# Antibody substitutions against a DUF5667 protein

The starting design is an antibody Fv that sits against helices of a DUF5667 domain-containing protein from Omnitrophica WOR_2 bacterium SM23_72.

Target: MRKIIVTLFLFLFLNSSAWAMDFKIFDMRNKIFGLSKDIKELFVSSQDTLVLTSLFDACLLSMSQLDAYFNMLGVFETIKEGDLSDLAVDFVVNWLDEIKRTIDLNLKGLTNIPQPLEPKTKEHIAKLKFYFVQLDGIADEELAKLSLIRRTVKKKIRR

Starting design: VH: QVQLVQSGAEVKKPGESLKISCKGSGYNAEYERIGWVRQKPGKGLEWVGIIRLEAGVKRYSPSFQGLVTFSADKSSSTAYLQWSSLQASDTAIYYCAREEPDEDGYYLDVWGQGTTVTVSS VL: QSVLTQPPSASGTPGQRVTISCSGGSSNIGRHYVNWYQQLPATAPKLLIYNNNERPSGVSDRFSGSKSGTSASLAISGLQSVDEADYFCAAYDRILLAELFGGGTKLTVL

All three heavy-chain CDR loops and the light-chain CDR-L3 meet a highly charged surface, including target Asp97, Arg101, Asp104, Lys108 and Asp136. Numbering runs sequentially along each chain. Every structure and outcome here is computed, and none has been checked by experiment.

## Step 1: heavy-chain Asp102→Asn and Tyr106→Arg

Q: In CDR-H3, Asp102 makes a backbone hydrogen bond with target Arg101, while Tyr106 rests against and hydrogen-bonds to target Asp104. Is the Asn/Arg variant predicted to hold on more tightly?

A: Seemingly not; its modelled grip loosens greatly. No reliable pose emerges. Losing the tyrosine's contacts may be responsible, but neither substitution is tested alone.

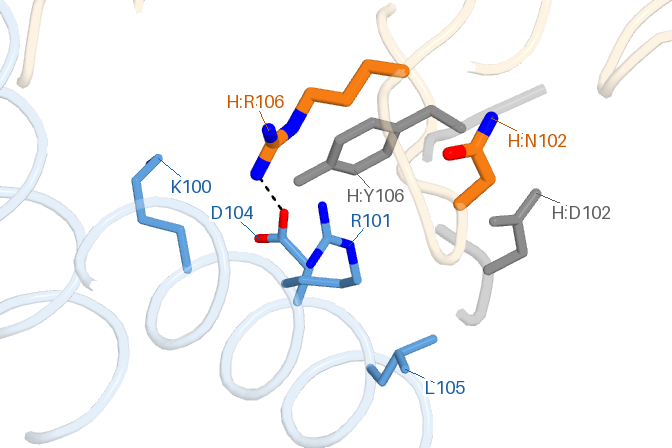
Heavy-chain Asp102→Asn and Tyr106→Arg near target Arg101 and Asp104, with old side chains gray, new ones orange and target residues blue. The close-ups each come from a single predicted structure, whose polar contacts are dashed; a bond that most other predictions lack is treated as absent in the text.

## Step 2: heavy-chain Asp102→Trp and Tyr106→Ser

Q: With tryptophan and serine replacing those same partners of target Arg101 and Asp104, does the variant retain less predicted affinity than the current lead?

A: Yes, far less, and its placement is again uncertain. Both steps remove Tyr106, suggesting its ring matters, although both also remove Asp102.

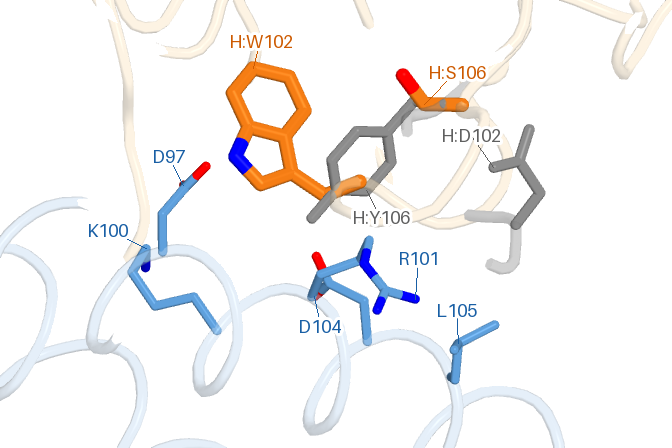
Heavy-chain Asp102→Trp and Tyr106→Ser, overlaid on the earlier pose near target Arg101 and Asp104.

## Step 3: heavy-chain Arg33→Ile and Arg59→Trp

Q: Arg33 in CDR-H1 forms a salt bridge with target Asp104, and Arg59 in CDR-H2 with target Asp97 and Asp140. Is the binder expected to attach better with isoleucine and tryptophan?

A: No, it is expected to attach much less well, with no dependable pose. Hydrophobic replacements probably leave these acidic groups short of partners.

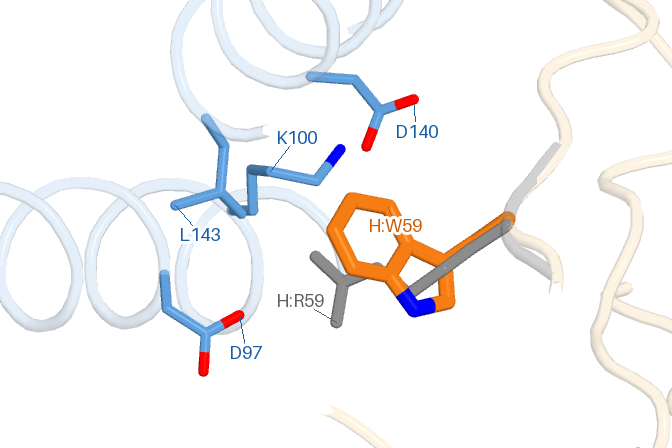
Heavy-chain Arg59→Trp, overlaid on the earlier pose near target Asp97 and Asp140.

## Step 4: light-chain Tyr92→Glu and Ile95→Thr

Q: In CDR-L3, Tyr92 lies against and hydrogen-bonds to target Asp97, and Ile95 has a backbone hydrogen bond with target Arg150. Which direction does predicted binding move with glutamate and threonine?

A: Downward. Glu92 gains a salt bridge with target Arg101 but puts negative charge beside target Asp97, which trades its bridge to heavy-chain Arg59 for one to light-chain Arg94. Thr95 only grazes target Arg150 and Lys154. Repulsion and lost hydrogen bonds may outweigh the gains.

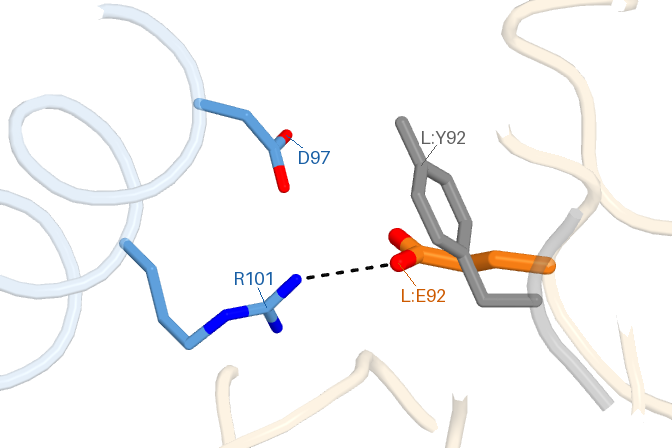
Light-chain Tyr92→Glu beside target Asp97 and Arg101.

## Step 5: light-chain Tyr92→Thr and Leu96→Phe

Q: Tyr92 engages target Asp97, whereas Leu96, also in CDR-L3, has no lasting target contact. How is predicted binding affected by threonine and phenylalanine?

A: Negatively. Neither new residue keeps contact with the target. Threonine is probably too short to do the tyrosine's job.

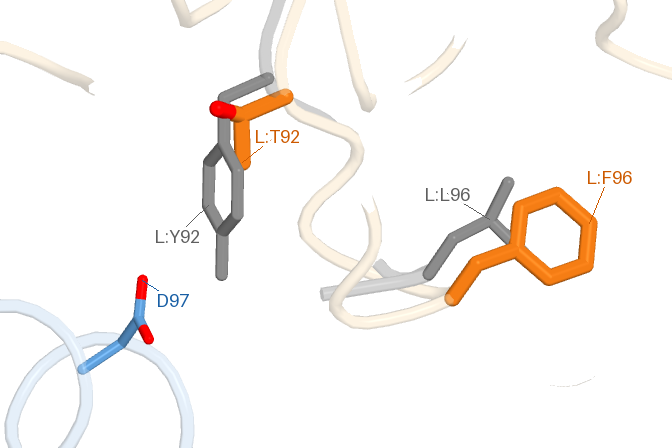
Light-chain Tyr92→Thr and Leu96→Phe with target Asp97.

## Step 6: heavy-chain Tyr31→Phe and light-chain Ile95→Ser

Q: Tyr31 in CDR-H1 leans on target Leu107, Lys108 and Thr111, and Ile95 has its backbone bond with target Arg150. Does the Phe/Ser variant hold on more tightly in the prediction?

A: Seemingly not; its computed grip loosens sharply. With no trustworthy pose, contacts cannot explain why. The missing tyrosine hydroxyl is one possibility.

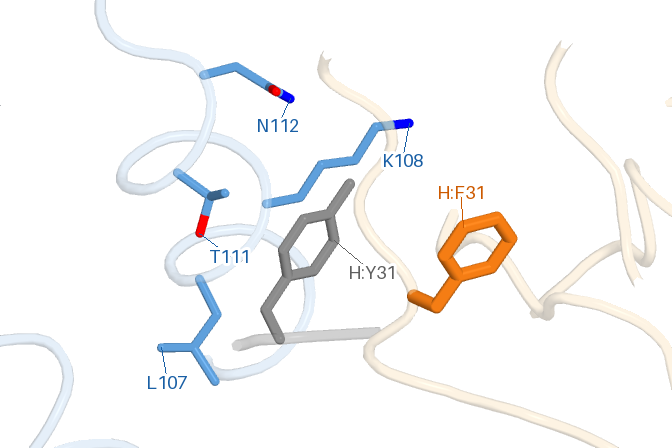
Heavy-chain Tyr31→Phe, overlaid on the earlier pose near target Leu107, Lys108 and Thr111.

## Step 7: heavy-chain Asp102→Ser and light-chain Ile95→Ser

Q: These residues make backbone hydrogen bonds with target Arg101 and Arg150, respectively. Does the double-serine variant retain less predicted affinity than the current lead?

A: No, it is predicted to have more, and both serines carry forward. Ser102 only brushes target Arg101 and Leu105, and Ser95 skims target Arg150, so contacts do not explain the gain. Since Ser95 is tolerated here, Phe31 becomes the likelier cause of the loss in step 6.

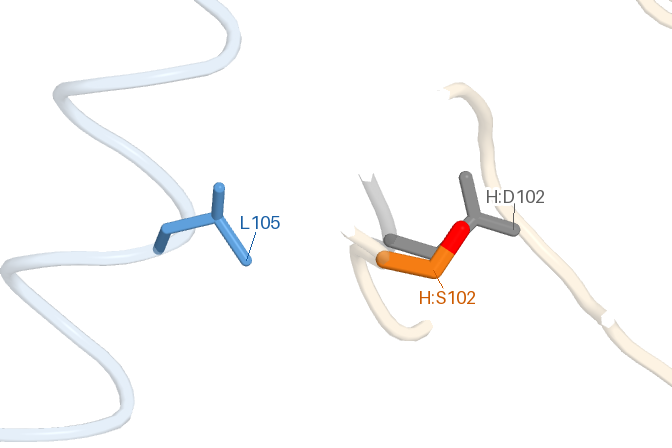
Heavy-chain Asp102→Ser beside target Leu105.

## Step 8: heavy-chain Arg52→Lys and Asp104→Lys

Q: Arg52 in CDR-H2 forms salt bridges with target Asp104 and Asp136. The heavy chain's own Asp104, in CDR-H3, pairs with target Arg101. Is the binder expected to attach better with two lysines?

A: Yes, predicted attachment improves, making this the current lead. Lys52 keeps both bridges despite nearby target Lys100, and heavy-chain Lys104 hardly reaches target Arg101. Heavy-chain Asn28 loses contact with target Thr111. Lysine's smaller tip may fit better between the aspartates, though this step cannot separate the substitutions.

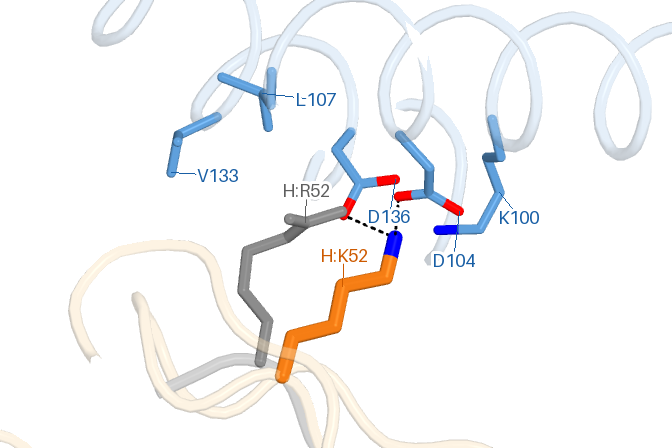
Heavy-chain Arg52→Lys among target Lys100, Asp104 and Asp136.

## Step 9: heavy-chain Val57→Ile and Leu108→Phe

Q: Val57 in CDR-H2 rests on target Asp140, while Leu108 in CDR-H3 makes no sustained target contact. Which direction does modelled binding move with isoleucine and phenylalanine?

A: It stays about flat, so neither is kept. Ile57 additionally reaches target Asp136, Phe108 remains unengaged, and heavy-chain Glu54 leaves target Val133. Gain and loss may cancel.

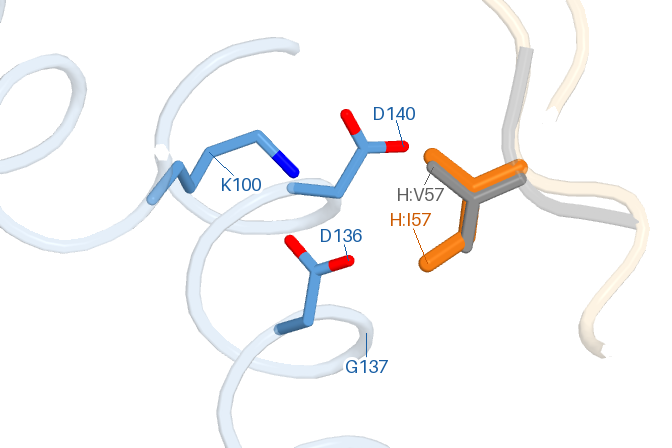
Heavy-chain Val57→Ile near target Asp136 and Asp140.

## Step 10: heavy-chain Lys52→Arg and Glu54→Ala

Q: In CDR-H2, Lys52 bridges target Asp104 and Asp136, and Glu54 touches target Val133. How is predicted binding affected by arginine and alanine?

A: Negatively. Arg52 keeps both bridges, but Ala54 loses contact, and heavy-chain Arg59 now sits near the like-charged target Lys100. Lost packing or crowded positive charge could contribute.

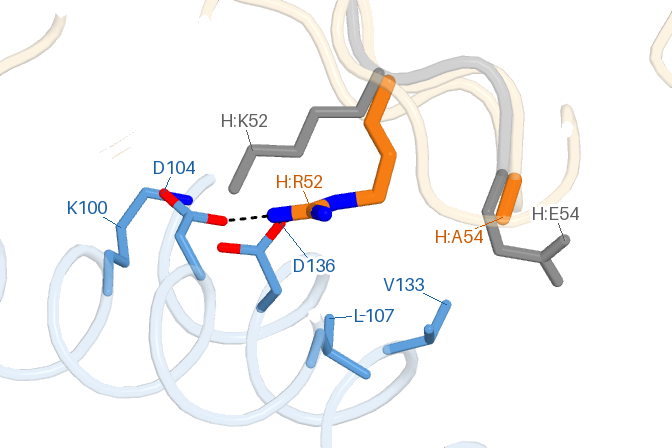
Heavy-chain Lys52→Arg and Glu54→Ala near target Asp104, Val133 and Asp136.

## Step 11: heavy-chain Val57→Ile and light-chain Arg94→Thr

Q: Val57 touches target Asp140, and Arg94 in CDR-L3 lies against target Asn94. Is the Ile/Thr variant predicted to hold on more tightly?

A: Seemingly not; its modelled grip stays similar, and the current lead stands. Ile57 again adds target Asp136 as heavy-chain Glu54 leaves target Val133. Thr94 makes only glancing contacts, suggesting the arginine is dispensable.

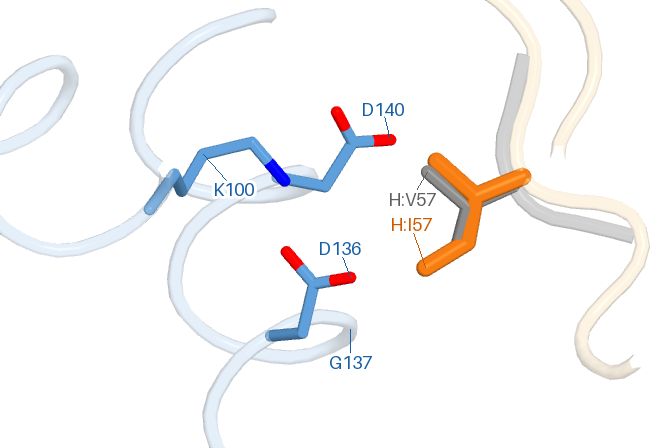
Heavy-chain Val57→Ile with target Asp136, Gly137 and Asp140.

## Step 12: heavy-chain Lys52→Arg and Val57→Ile

Q: Lys52 pairs with target Asp104 and Asp136, and Val57 meets target Asp140. Does the Arg/Ile variant retain less predicted affinity than the current lead?

A: Yes, it does. Both bridges persist and Ile57 spans target Asp136, Gly137 and Asp140, but heavy-chain Arg59 again nears target Lys100. Because the other Ile57 variants change little, Arg52 is the likelier cause.

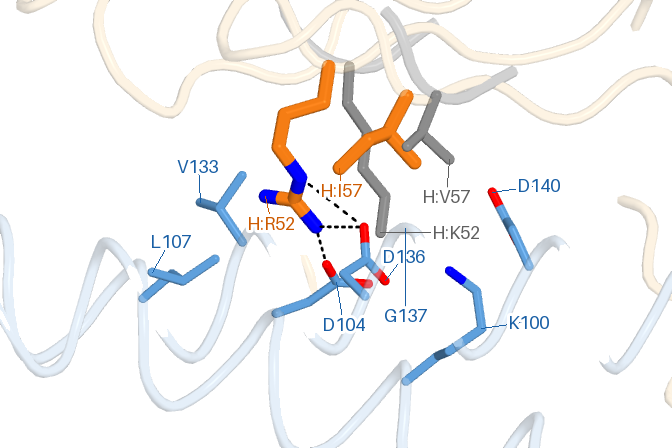
Heavy-chain Lys52→Arg and Val57→Ile near target Asp104, Asp136 and Asp140.

## Step 13: heavy-chain Glu32→His and Lys52→Arg

Q: Glu32 in CDR-H1 has no stable target contact, while Lys52 bridges target Asp104 and Asp136. Is the binder expected to attach better with histidine and arginine?

A: No, predicted attachment weakens. His32 stays unengaged and Arg52 keeps the bridges. Heavy-chain Tyr31 shifts from target Lys129 and Val133 to target Lys108 and Thr111, while heavy-chain Glu30 pairs with target Lys129. Each return to Arg52 fares worse, suggesting that shape matters here as well as charge.

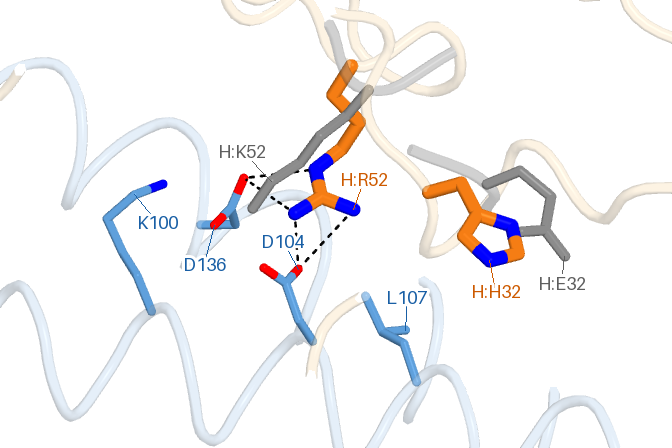
Heavy-chain Glu32→His and Lys52→Arg with target Asp104 and Asp136.

## Step 14: heavy-chain Tyr31→His and Arg59→Asn

Q: In the current lead, Tyr31 nestles against target Leu107, Lys129 and Val133, and Arg59 forms a salt bridge with target Asp97. Which direction does predicted binding move with histidine and asparagine?

A: Downward. The smaller His31 keeps only target Leu107, and the short, neutral Asn59 loses the bridge. A new bridge from heavy-chain Glu30 to target Lys129 apparently cannot compensate.

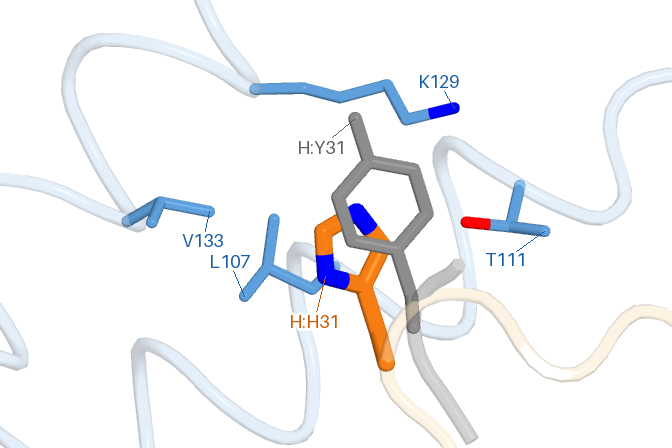
Heavy-chain Tyr31→His near target Leu107, Lys129 and Val133.

## The resulting design

The best design comes from step 8 and is predicted to bind far better than the start. It carries heavy-chain Arg52→Lys, Asp102→Ser and Asp104→Lys, plus light-chain Ile95→Ser.

Sequence: VH: QVQLVQSGAEVKKPGESLKISCKGSGYNAEYERIGWVRQKPGKGLEWVGIIKLEAGVKRYSPSFQGLVTFSADKSSSTAYLQWSSLQASDTAIYYCAREEPSEKGYYLDVWGQGTTVTVSS VL: QSVLTQPPSASGTPGQRVTISCSGGSSNIGRHYVNWYQQLPATAPKLLIYNNNERPSGVSDRFSGSKSGTSASLAISGLQSVDEADYFCAAYDRSLLAELFGGGTKLTVL

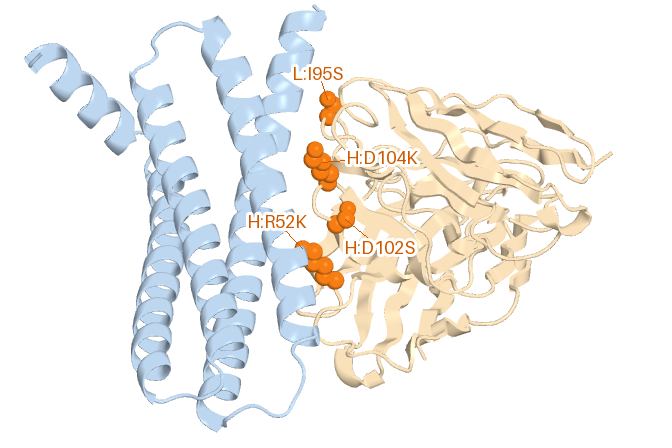
The whole complex, with the target pale blue, the binder pale orange and substituted side chains as orange spheres.

## What this target wants

The predictions favor positive side chains facing the target's aspartates: heavy-chain Arg33 at target Asp104, heavy-chain Arg59 at target Asp97, and heavy-chain Lys52 between target Asp104 and Asp136. They also favor tyrosines at heavy-chain 31 for packing, and at heavy-chain 106 and light-chain 92 for both packing and hydrogen bonding. Small serines are favored together at heavy-chain 102 and light-chain 95.

Because substitutions come in pairs, individual roles remain inferences. Still, the predictions argue against replacing those tyrosines, removing those positive charges, restoring heavy-chain Arg52, or placing an acidic side chain beside target Asp97.